Exploring a minibinder for a UspA domain

The target is a UspA domain-containing protein from Alphaproteobacteria.

Target sequence: MPIRKILAPVQGTDTDKLVLNAALAIAKTFGAQAQAIFVRPDPSEALPYLGDGVSGQVIEDLLQAAKEGSDAASAKALKNLEDGAQAAGLPVVSDTSPLPSVRFMEVTGRQDLVVSEESRLSDLVVFAGADASDGIAGGEALEAALLSADRPVLIAPKAAAKSIGTSIVIGWDGSMEASAAVSAAIPFIQRADKVTILRIDEDEDDIHATRMLETYLALHGAKPESRTVEAMGRPIGEVLLEEAAAAGADLLVMGGYGRSRLSEFLFGGATRHVRAHASVPVLMAH

Starting binder: SKVDDVLADIIFLIFKVGFLMKELDENRDRKEKIKEYLKEAKELKNELFDLFVEVRSMKEMTEKEFEEFMKELWRIRFQLIFLELLFEKLIQ

Modelled complex:
């Protein structure tokens, strides 16, 4: 159950700083290694089909632009990692020790496939909560980590978090996904100052389900509070994010969705806007 | 069918991106044209994004169809990324 390996996909953009801020803070808290991974696009996968009428000169220019752009992005990702590691006081290493530490890796391929494969042996995978125009490649990789690799993901907020996991809101609907998210969150919950169980549109008469979670968390050393709110027709994910922010939470724990609903959560207009401006990190599991 | 509609959209997007590559051949030295192509490439990225979302949310798609569509969408994504880099270089 301990967190020891944190995968942090990096792009060579400013959003790397958000991902690394969260990943390094968590690595420091739990004595873990943050593994920043830059996935380099494969230029051979971008060649036009035969018969398209594209000249050899255009193809050569594209391959050269791809190499130059990828080299620049990789260099920026490494710089972002080095800056983040220095700010966190963590060593950058090439093996498994010491802990806590940061490691930089580069792999050529499709980001979603590479991240899925690397996530299978990671305790947590961290992504930025940027909107679709900034983080679309991360969205497919997040889906792959959550649904294909079946690993918990952390969605870093757009603003650098001051802390992660001192005041936790758990979105609880009794689902297998919510249960998986609670299980993944136990290391955070055991260290938290405050844990709030939040149910949405539930009858007050469903006290037994809430008590079952309270008992489970108590066995893990937490003393949660419980409350219920009404969605009032709003998407559930939006309500959870808003309530967590209003409560001053620095971690929202919630069940992940299946593929279609996950796309709506990640890329739906209203939820995307709230997510892009919220300062609450989100832990999801499926 | 919805799957056939998505396939048609992917094919159309392939043609649009191929057209940009061909236009570049004739207009490499015309910075105002390259700025127009850069703008169009960014718009095509939005169309691509919508297709990624549609494919990922489609319940009626088989696992094999999903993987084939993802392969093509990623191919187009790499092409647009590289085109943007090239266009930006040519504008400077």
């Amino acid at each position: 159950m301990p967190i020891r390996k944190i995968l942090a996909p990096v792009q060579g953009t400013d959003t790397d700083k958000l991902v690394l801020n969260a990943a390094l803070a968590i690595a420091k808290t739990f004595g873990a290694q943050a593994q920043a991974i830059f996935v380099r696009p494969d230029p051979s996968e971008a060649l036009p089909y035969l018969g398209d009428g594209v000249s050899g000169q255009v193809i050569e220019d594209l391959l050269q632009a791809a190499k130059e752009g990828s080299d620049a992005a990789s260099a920026k990702a490494l710089k972002n990692l080095e800056d983040g590691a220095q700010a966190a006081g963590l060593p950058v290493v090439s093996d498994t020790s010491p802990l806590p530490s940061v490691r930089f890796m580069e792999v050529t391929g499709r980001q979603d496939l590479v991240v899925s494969e690397e996530s299978r042996l990671s305790d947590l995978v961290v992504f930025a909560g940027a909107d679709a125009s900034d983080g679309i490649a991360g969205g497919e990789a997040l889906e792959a980590a959550l649904l294909s690799a079946d690993r918990p993901v952390l969605i870093a907020p757009k603003a650098a978090a001051k802390s992660i996991g001192t005041s936790i809101v758990i979105g609880w609907d009794g689902s297998m996904e919510a249960s998986a998210a609670v299980s993944a969150a136990i290391p955070f919950i055991q260290r938290a100052d405050k844990v709030t169980i939040l149910r949405i549109d539930e009858d007050e008469d469903d006290i037994h389900a809430t008590r079952m979670l309270e008992t489970y968390l108590a066995l893990h050393g937490a003393k949660p509070e419980s409350r219920t709110v009404e969605a009032m027709g709003r998407p559930i994910g939006e309500v959870l994010l808003e309530e967590a922010a209003a409560a001053g939470a620095d971690l929202l724990v919630m069940g992940g969705y299946g593929r279609s609903r996950l796309s709506e959560f990640l890329f739906g207009g209203a939820t995307r806007h709230v997510r892009a401006h919220a300062s609450v990190p989100v832990l999801m599991a499926h | 069918s919805k799957v056939d509609d998505v396939l048609a959209d992917i094919i159309f997007l392939i043609f649009k991106v191929g057209f940009l590559m061909k236009e570049l051949d004739e207009n490499r030295d015309r910075k105002e044209k390259i700025k127009e192509y850069l703008k169009e490439a960014k718009e095509l990225k939005n169309e691509l994004f919508d297709l990624f979302v549609e494919v990922r949310s489609m319940k009626e798609m088989t696992e094999k169809e999903f993987e084939e569509f993802m392969k093509e969408l990623w191919r187009i994504r790499f092409q647009l990324i590289f085109l943007e880099l090239l266009f930006e270089k040519l504008i400077q």

Every structure here is computed, and every gain, loss or tie is an estimate rather than a measurement.

Problem: Binder G18 grazes target V54, while binder R56 forms salt bridges with target E140 and E143. What does G18Q+R56K do?

Solution: The calculation rates it about level, so the starting binder remains the working design. Q18 hydrogen-bonds to target D52. K56 keeps both salt bridges, suggesting that either positive side chain suits these glutamates.

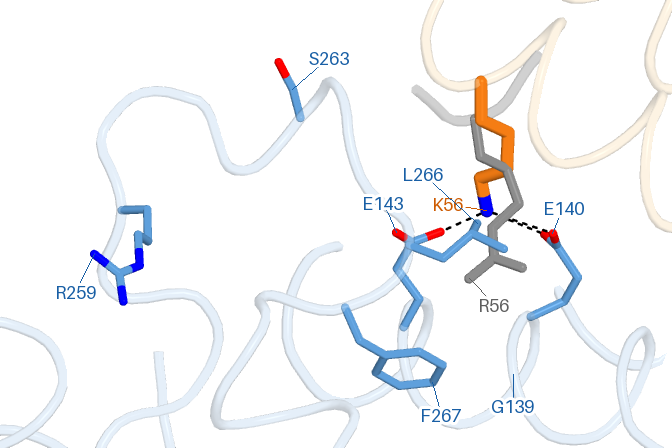
R56K near target E140 and E143, with the old side chain gray, the new one orange and target residues blue. In every panel, a dashed line is a polar contact in that particular model; some don't hold up in repeat predictions, and the text doesn't count them.

Problem: Binder L24 brushes target V58, and binder E72 hydrogen-bonds to target Y49. How does L24Q+E72A fare?

Solution: It underperforms badly in silico, with no reliable placement on the target. Alanine cannot make the hydrogen bond, and glutamine puts a polar group beside a valine; either could be responsible.

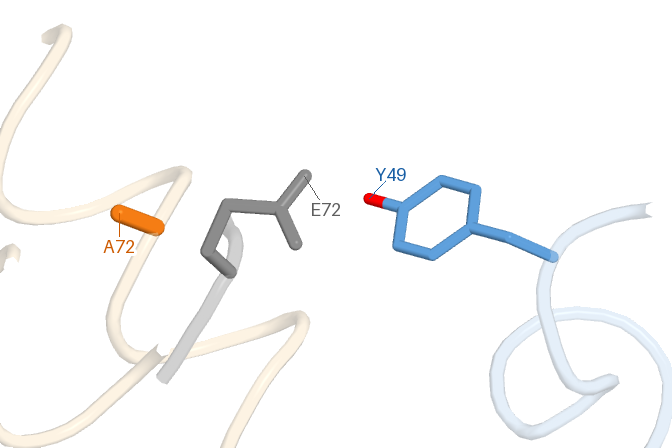
E72A beside target Y49, overlaid on the working design's pose.

Problem: L24F+F78M changes that same leucine and binder F78, which rests against target P41, E45, A46 and R110. What follows?

Solution: The modelled interface improves, and this becomes the working design. F24 now lies against target V58, as does binder M21, while M78 retains P41. The larger ring may fill space better, or flexible methionine may ease the fit; the step does not separate them.

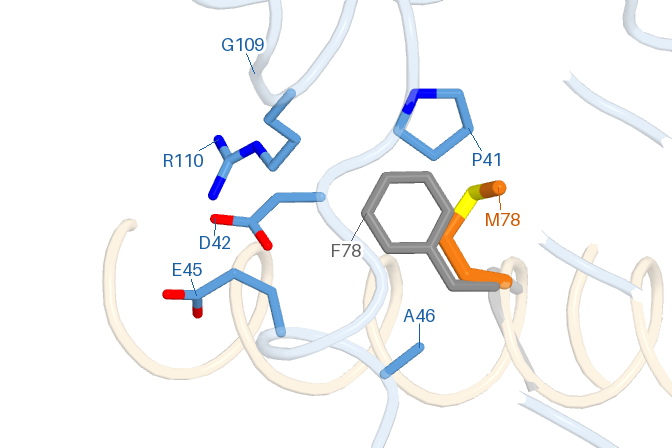
F78M among target P41, E45, A46 and R110.

Problem: Binder F24 contacts target V58, binder F66 meets target R259, and binder K71 skims target E45 and R110. What about F24M+F66V+K71Y?

Solution: The calculation strongly disfavors it. Y71 leans on R110, but M24 has no stable contact and V66 hardly reaches R259. The binder shifts, and its M21 leaves target P48, V54 and V58. Removing both phenylalanines may cost supporting bulk.

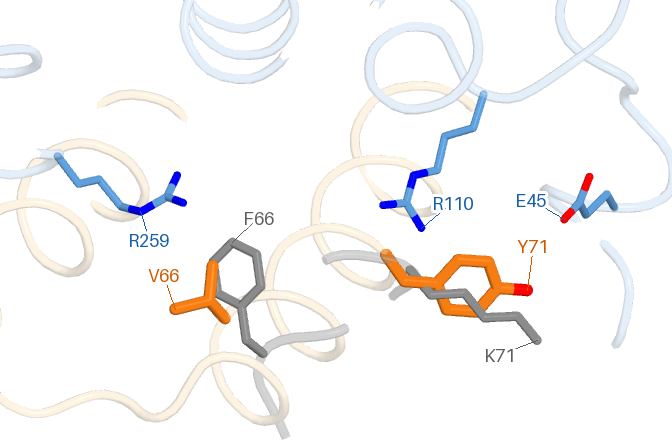
K71Y and F66V with target E45, R110 and R259.

Problem: Binder K45 has no lasting target contact, whereas binder F82 sits against target P41, A46 and A66. What comes of K45L+F82A?

Solution: The modelled interface deteriorates sharply, leaving no dependable pose. Alanine probably leaves that nonpolar patch uncovered, although K45L may share the blame.

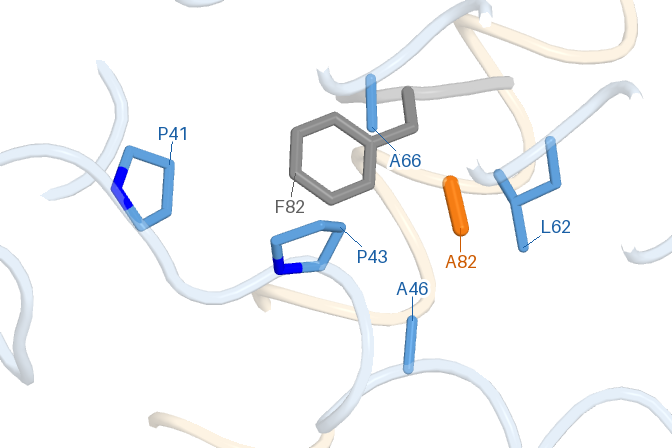
F82A facing target P41, A46 and A66.

Problem: Binder F66 touches target R259, binder R77 touches target I136 and pairs with E140, and binder L86 meets target D61. How does F66Y+R77H+L86Y compare?

Solution: It underperforms in silico. Y86 hydrogen-bonds to D61 and reaches target L62 and A65, but Y66 finds no steady partner. H77, shorter and mostly uncharged, loses the salt bridge, and binder M21 loses nonpolar contacts. These losses may outweigh the gains.

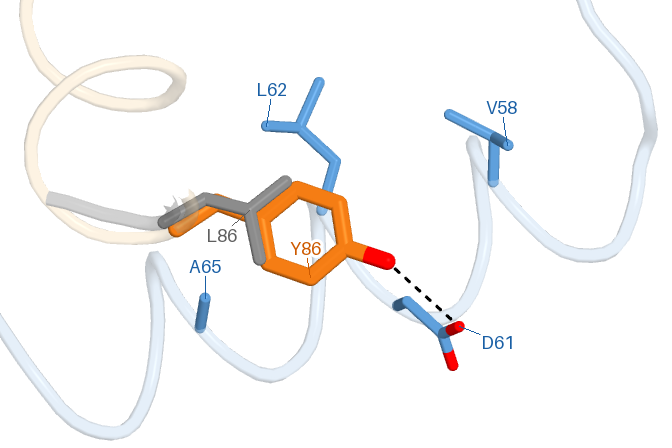
L86Y near target D61, L62 and A65.

Problem: Binder V6 makes no consistent target contact. Binder R75 lies against target A46 and Y49 and hydrogen-bonds to the L47 backbone. What is the effect of V6T+R75K?

Solution: The pair is disfavored by the calculation. K75 keeps the same partners and T6 still has none, so local contacts do not explain the drop. Elsewhere, binder R77 loses its salt bridge to target E140, which may contribute.

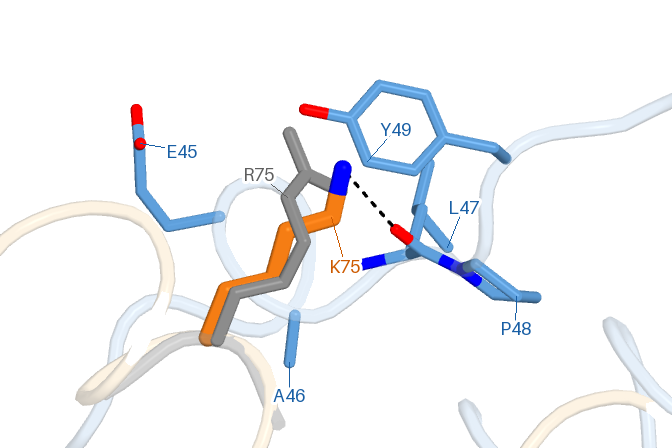
R75K alongside target A46, L47 and Y49.

Problem: Binder Q79 touches target A46 and hydrogen-bonds to its backbone, while binder L85 grazes target A65 and G69. Where does Q79M+L85S lead?

Solution: In silico, it underperforms by a wide margin. M79 still touches A46, but its side chain cannot donate a hydrogen bond, and S85 only brushes A65. Binder R75 also loses its bond to target L47, and binder R77 its bridge to target E140, suggesting a disturbed polar network.

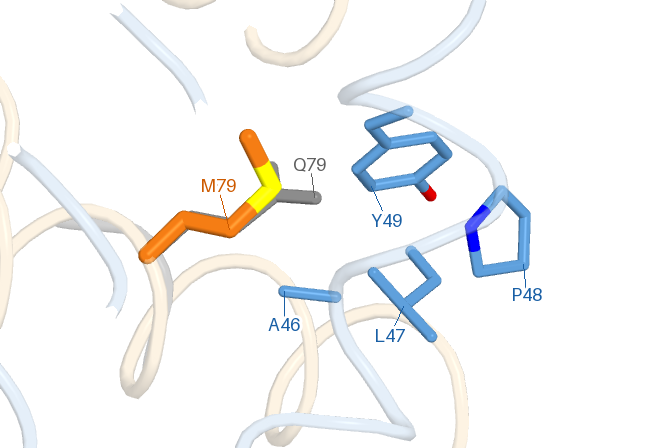
Q79M beside target A46 and L47.

Problem: Binder G18 skims target V54, binder R56 contacts target E140 and bridges to E143, and binder L85 is still barely in reach of target A65 and G69. What does G18Q+R56K+L85Y give?

Solution: It outperforms the working design in silico and replaces it. Q18 settles against target P48, Y49 and V54, bonding to the Y49 backbone. K56 bridges both glutamates, and Y85 covers target A65, E68 and G69, though binder F24 leaves target V58. The first two swaps were neutral earlier, which points to tyrosine's broad ring, but that comparison preceded L24F+F78M.

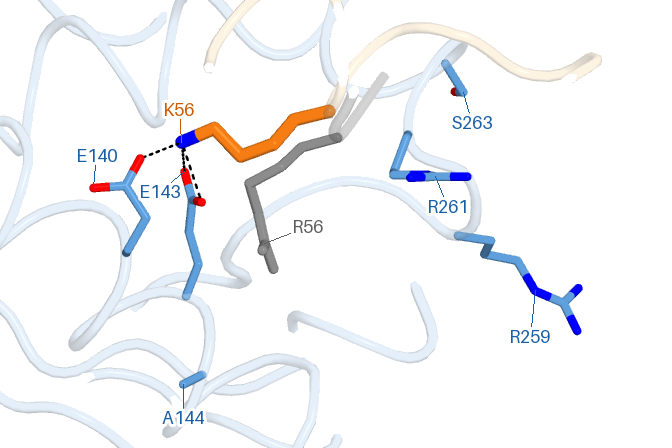
R56K with target E140, E143 and R261.

Problem: Binder F24 now grazes target D61, binder K71 grazes target R110, and binder Y85 covers target A65, E68 and G69. How is F24H+K71D+Y85F rated?

Solution: It is heavily disfavored, and the calculation settles on no trustworthy pose. The swaps make position 24 more polar, reverse a charge and remove a hydroxyl, so the cause remains open.

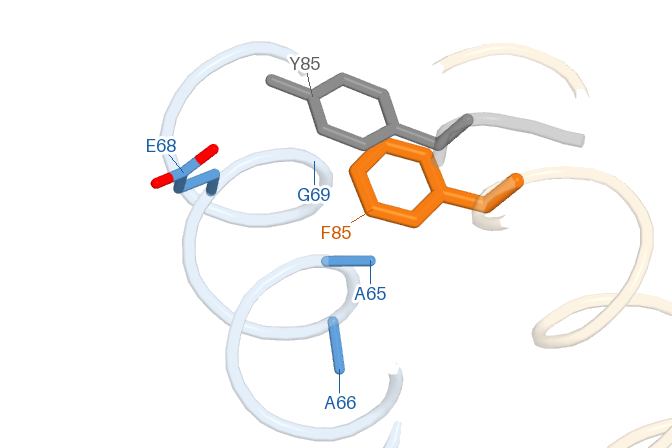
Y85F near target A65, E68 and G69, overlaid on the working design's pose.

Problem: Binder D25 hydrogen-bonds to target S55 and touches V58, and binder R28 forms a salt bridge with target D61. What happens with D25E+R28V?

Solution: The modelled interface deteriorates. E25 still bonds to S55, but V28 has no stable partner. The pose shifts, taking binder Q18 and M21 off target P48. The lost charge pair or the longer acid could explain the movement.

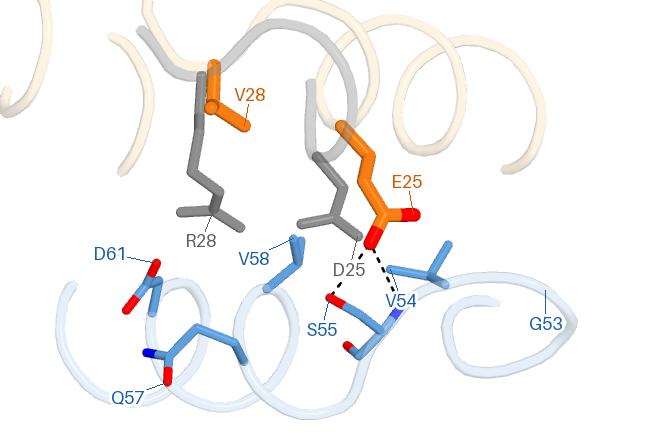
D25E and R28V near target S55, V58 and D61.

Problem: Binder R28 pairs with target D61, and binder K45 brushes target I136. Binder R77 contacts target I136 and A137, bonds to the I136 backbone and bridges to E140. What does R28S+K45L+R77A produce?

Solution: It underperforms severely in silico and adopts a different pose. S28 has no steady contact, A77 keeps only I136, and L45 lands on target Y49 and L50. Losing both arginines plausibly removes anchors, while the leucine may encourage another placement.

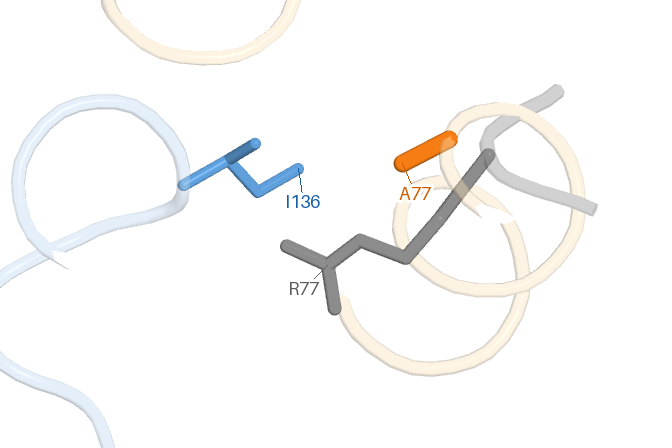
R77A by target I136, with the old binder overlaid on the variant's pose.

Problem: Binder K45 grazes target I136, and binder F49 rests on it. Binder K56 bridges to target E140 and E143. How does K45Q+F49Q+K56I perform?

Solution: The modelled interface holds about even, and the working design stays. Q45 contacts I136, while Q49 only skims it. I56 trades the salt bridges for packing against both glutamates and target R259, and binder V53 gains target F267. The new packing may offset the missing charge.

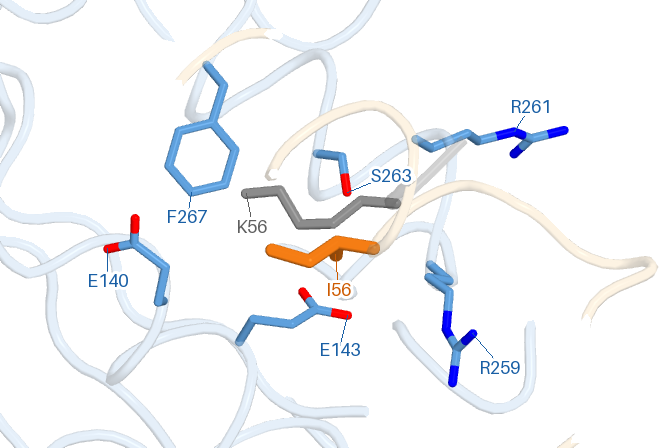
K56I among target E140, E143 and R259.

Problem: Binder F24 lightly touches target D61, and binder K89 pairs with target E68. What results from F24R+K89R?

Solution: The calculation disfavors it steeply and yields no credible pose. Arginine could in principle pair with either acid, so the contacts offer no explanation. Every variant replacing F24 fares far worse, hinting at a structural role, but each carries other swaps.

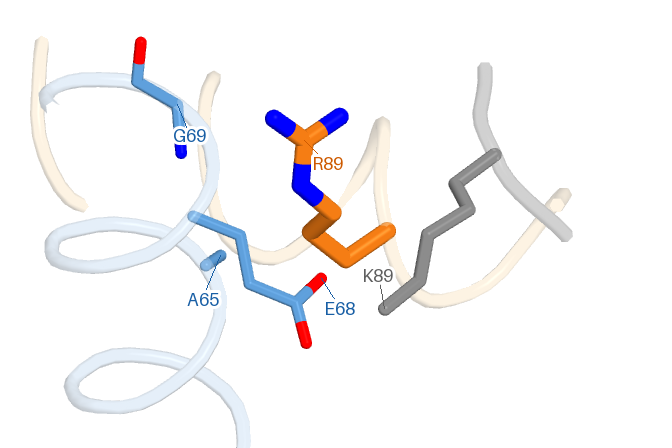
K89R near target E68, overlaid on the working design's pose.

The best design overall comes from step nine and carries G18Q+L24F+R56K+F78M+L85Y.

Final binder: SKVDDVLADIIFLIFKVQFLMKEFDENRDRKEKIKEYLKEAKELKNELFDLFVEVKSMKEMTEKEFEEFMKELWRIRMQLIFLEYLFEKLIQ

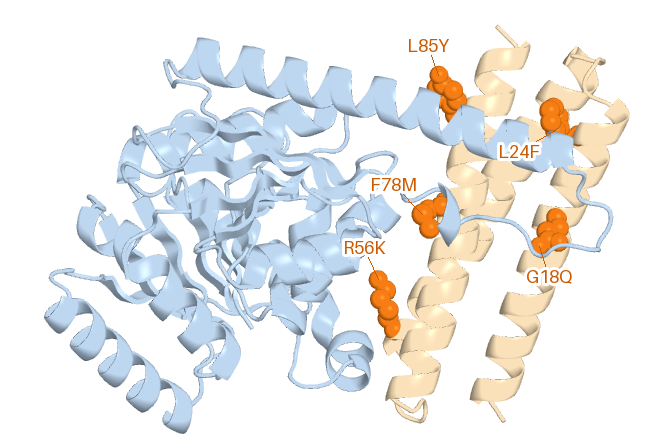
The final complex, with the target pale blue, the binder pale orange and side chains changed from the start as orange spheres.

The predictions favor substantial nonpolar or aromatic side chains on the target's nonpolar surfaces: binder M21 against target P48, V58 and L62, binder M78 and F82 around target P41 and A46, and binder Y85 over target A65 and G69. Binder W74 adds packing on target R110 and a hydrogen bond to D112. Phenylalanine is preferred at binder position 24 despite its slight final contact.

They also favor hydrogen bonds from binder Q18, R75 and Q79 to the backbone of the target's A46–Y49 loop, from binder E72 to target Y49, and from binder D25 to target S55. Positive binder residues R28, R77 and K89 match target D61, E140 and E68, respectively, while position 56 appears more tolerant.

The calculations argue against shrinking F82, stripping the charge from R28 or R77, or removing the hydrogen-bonding groups of E72 and Q79. Because the swaps come in groups, each of these preferences is an inference.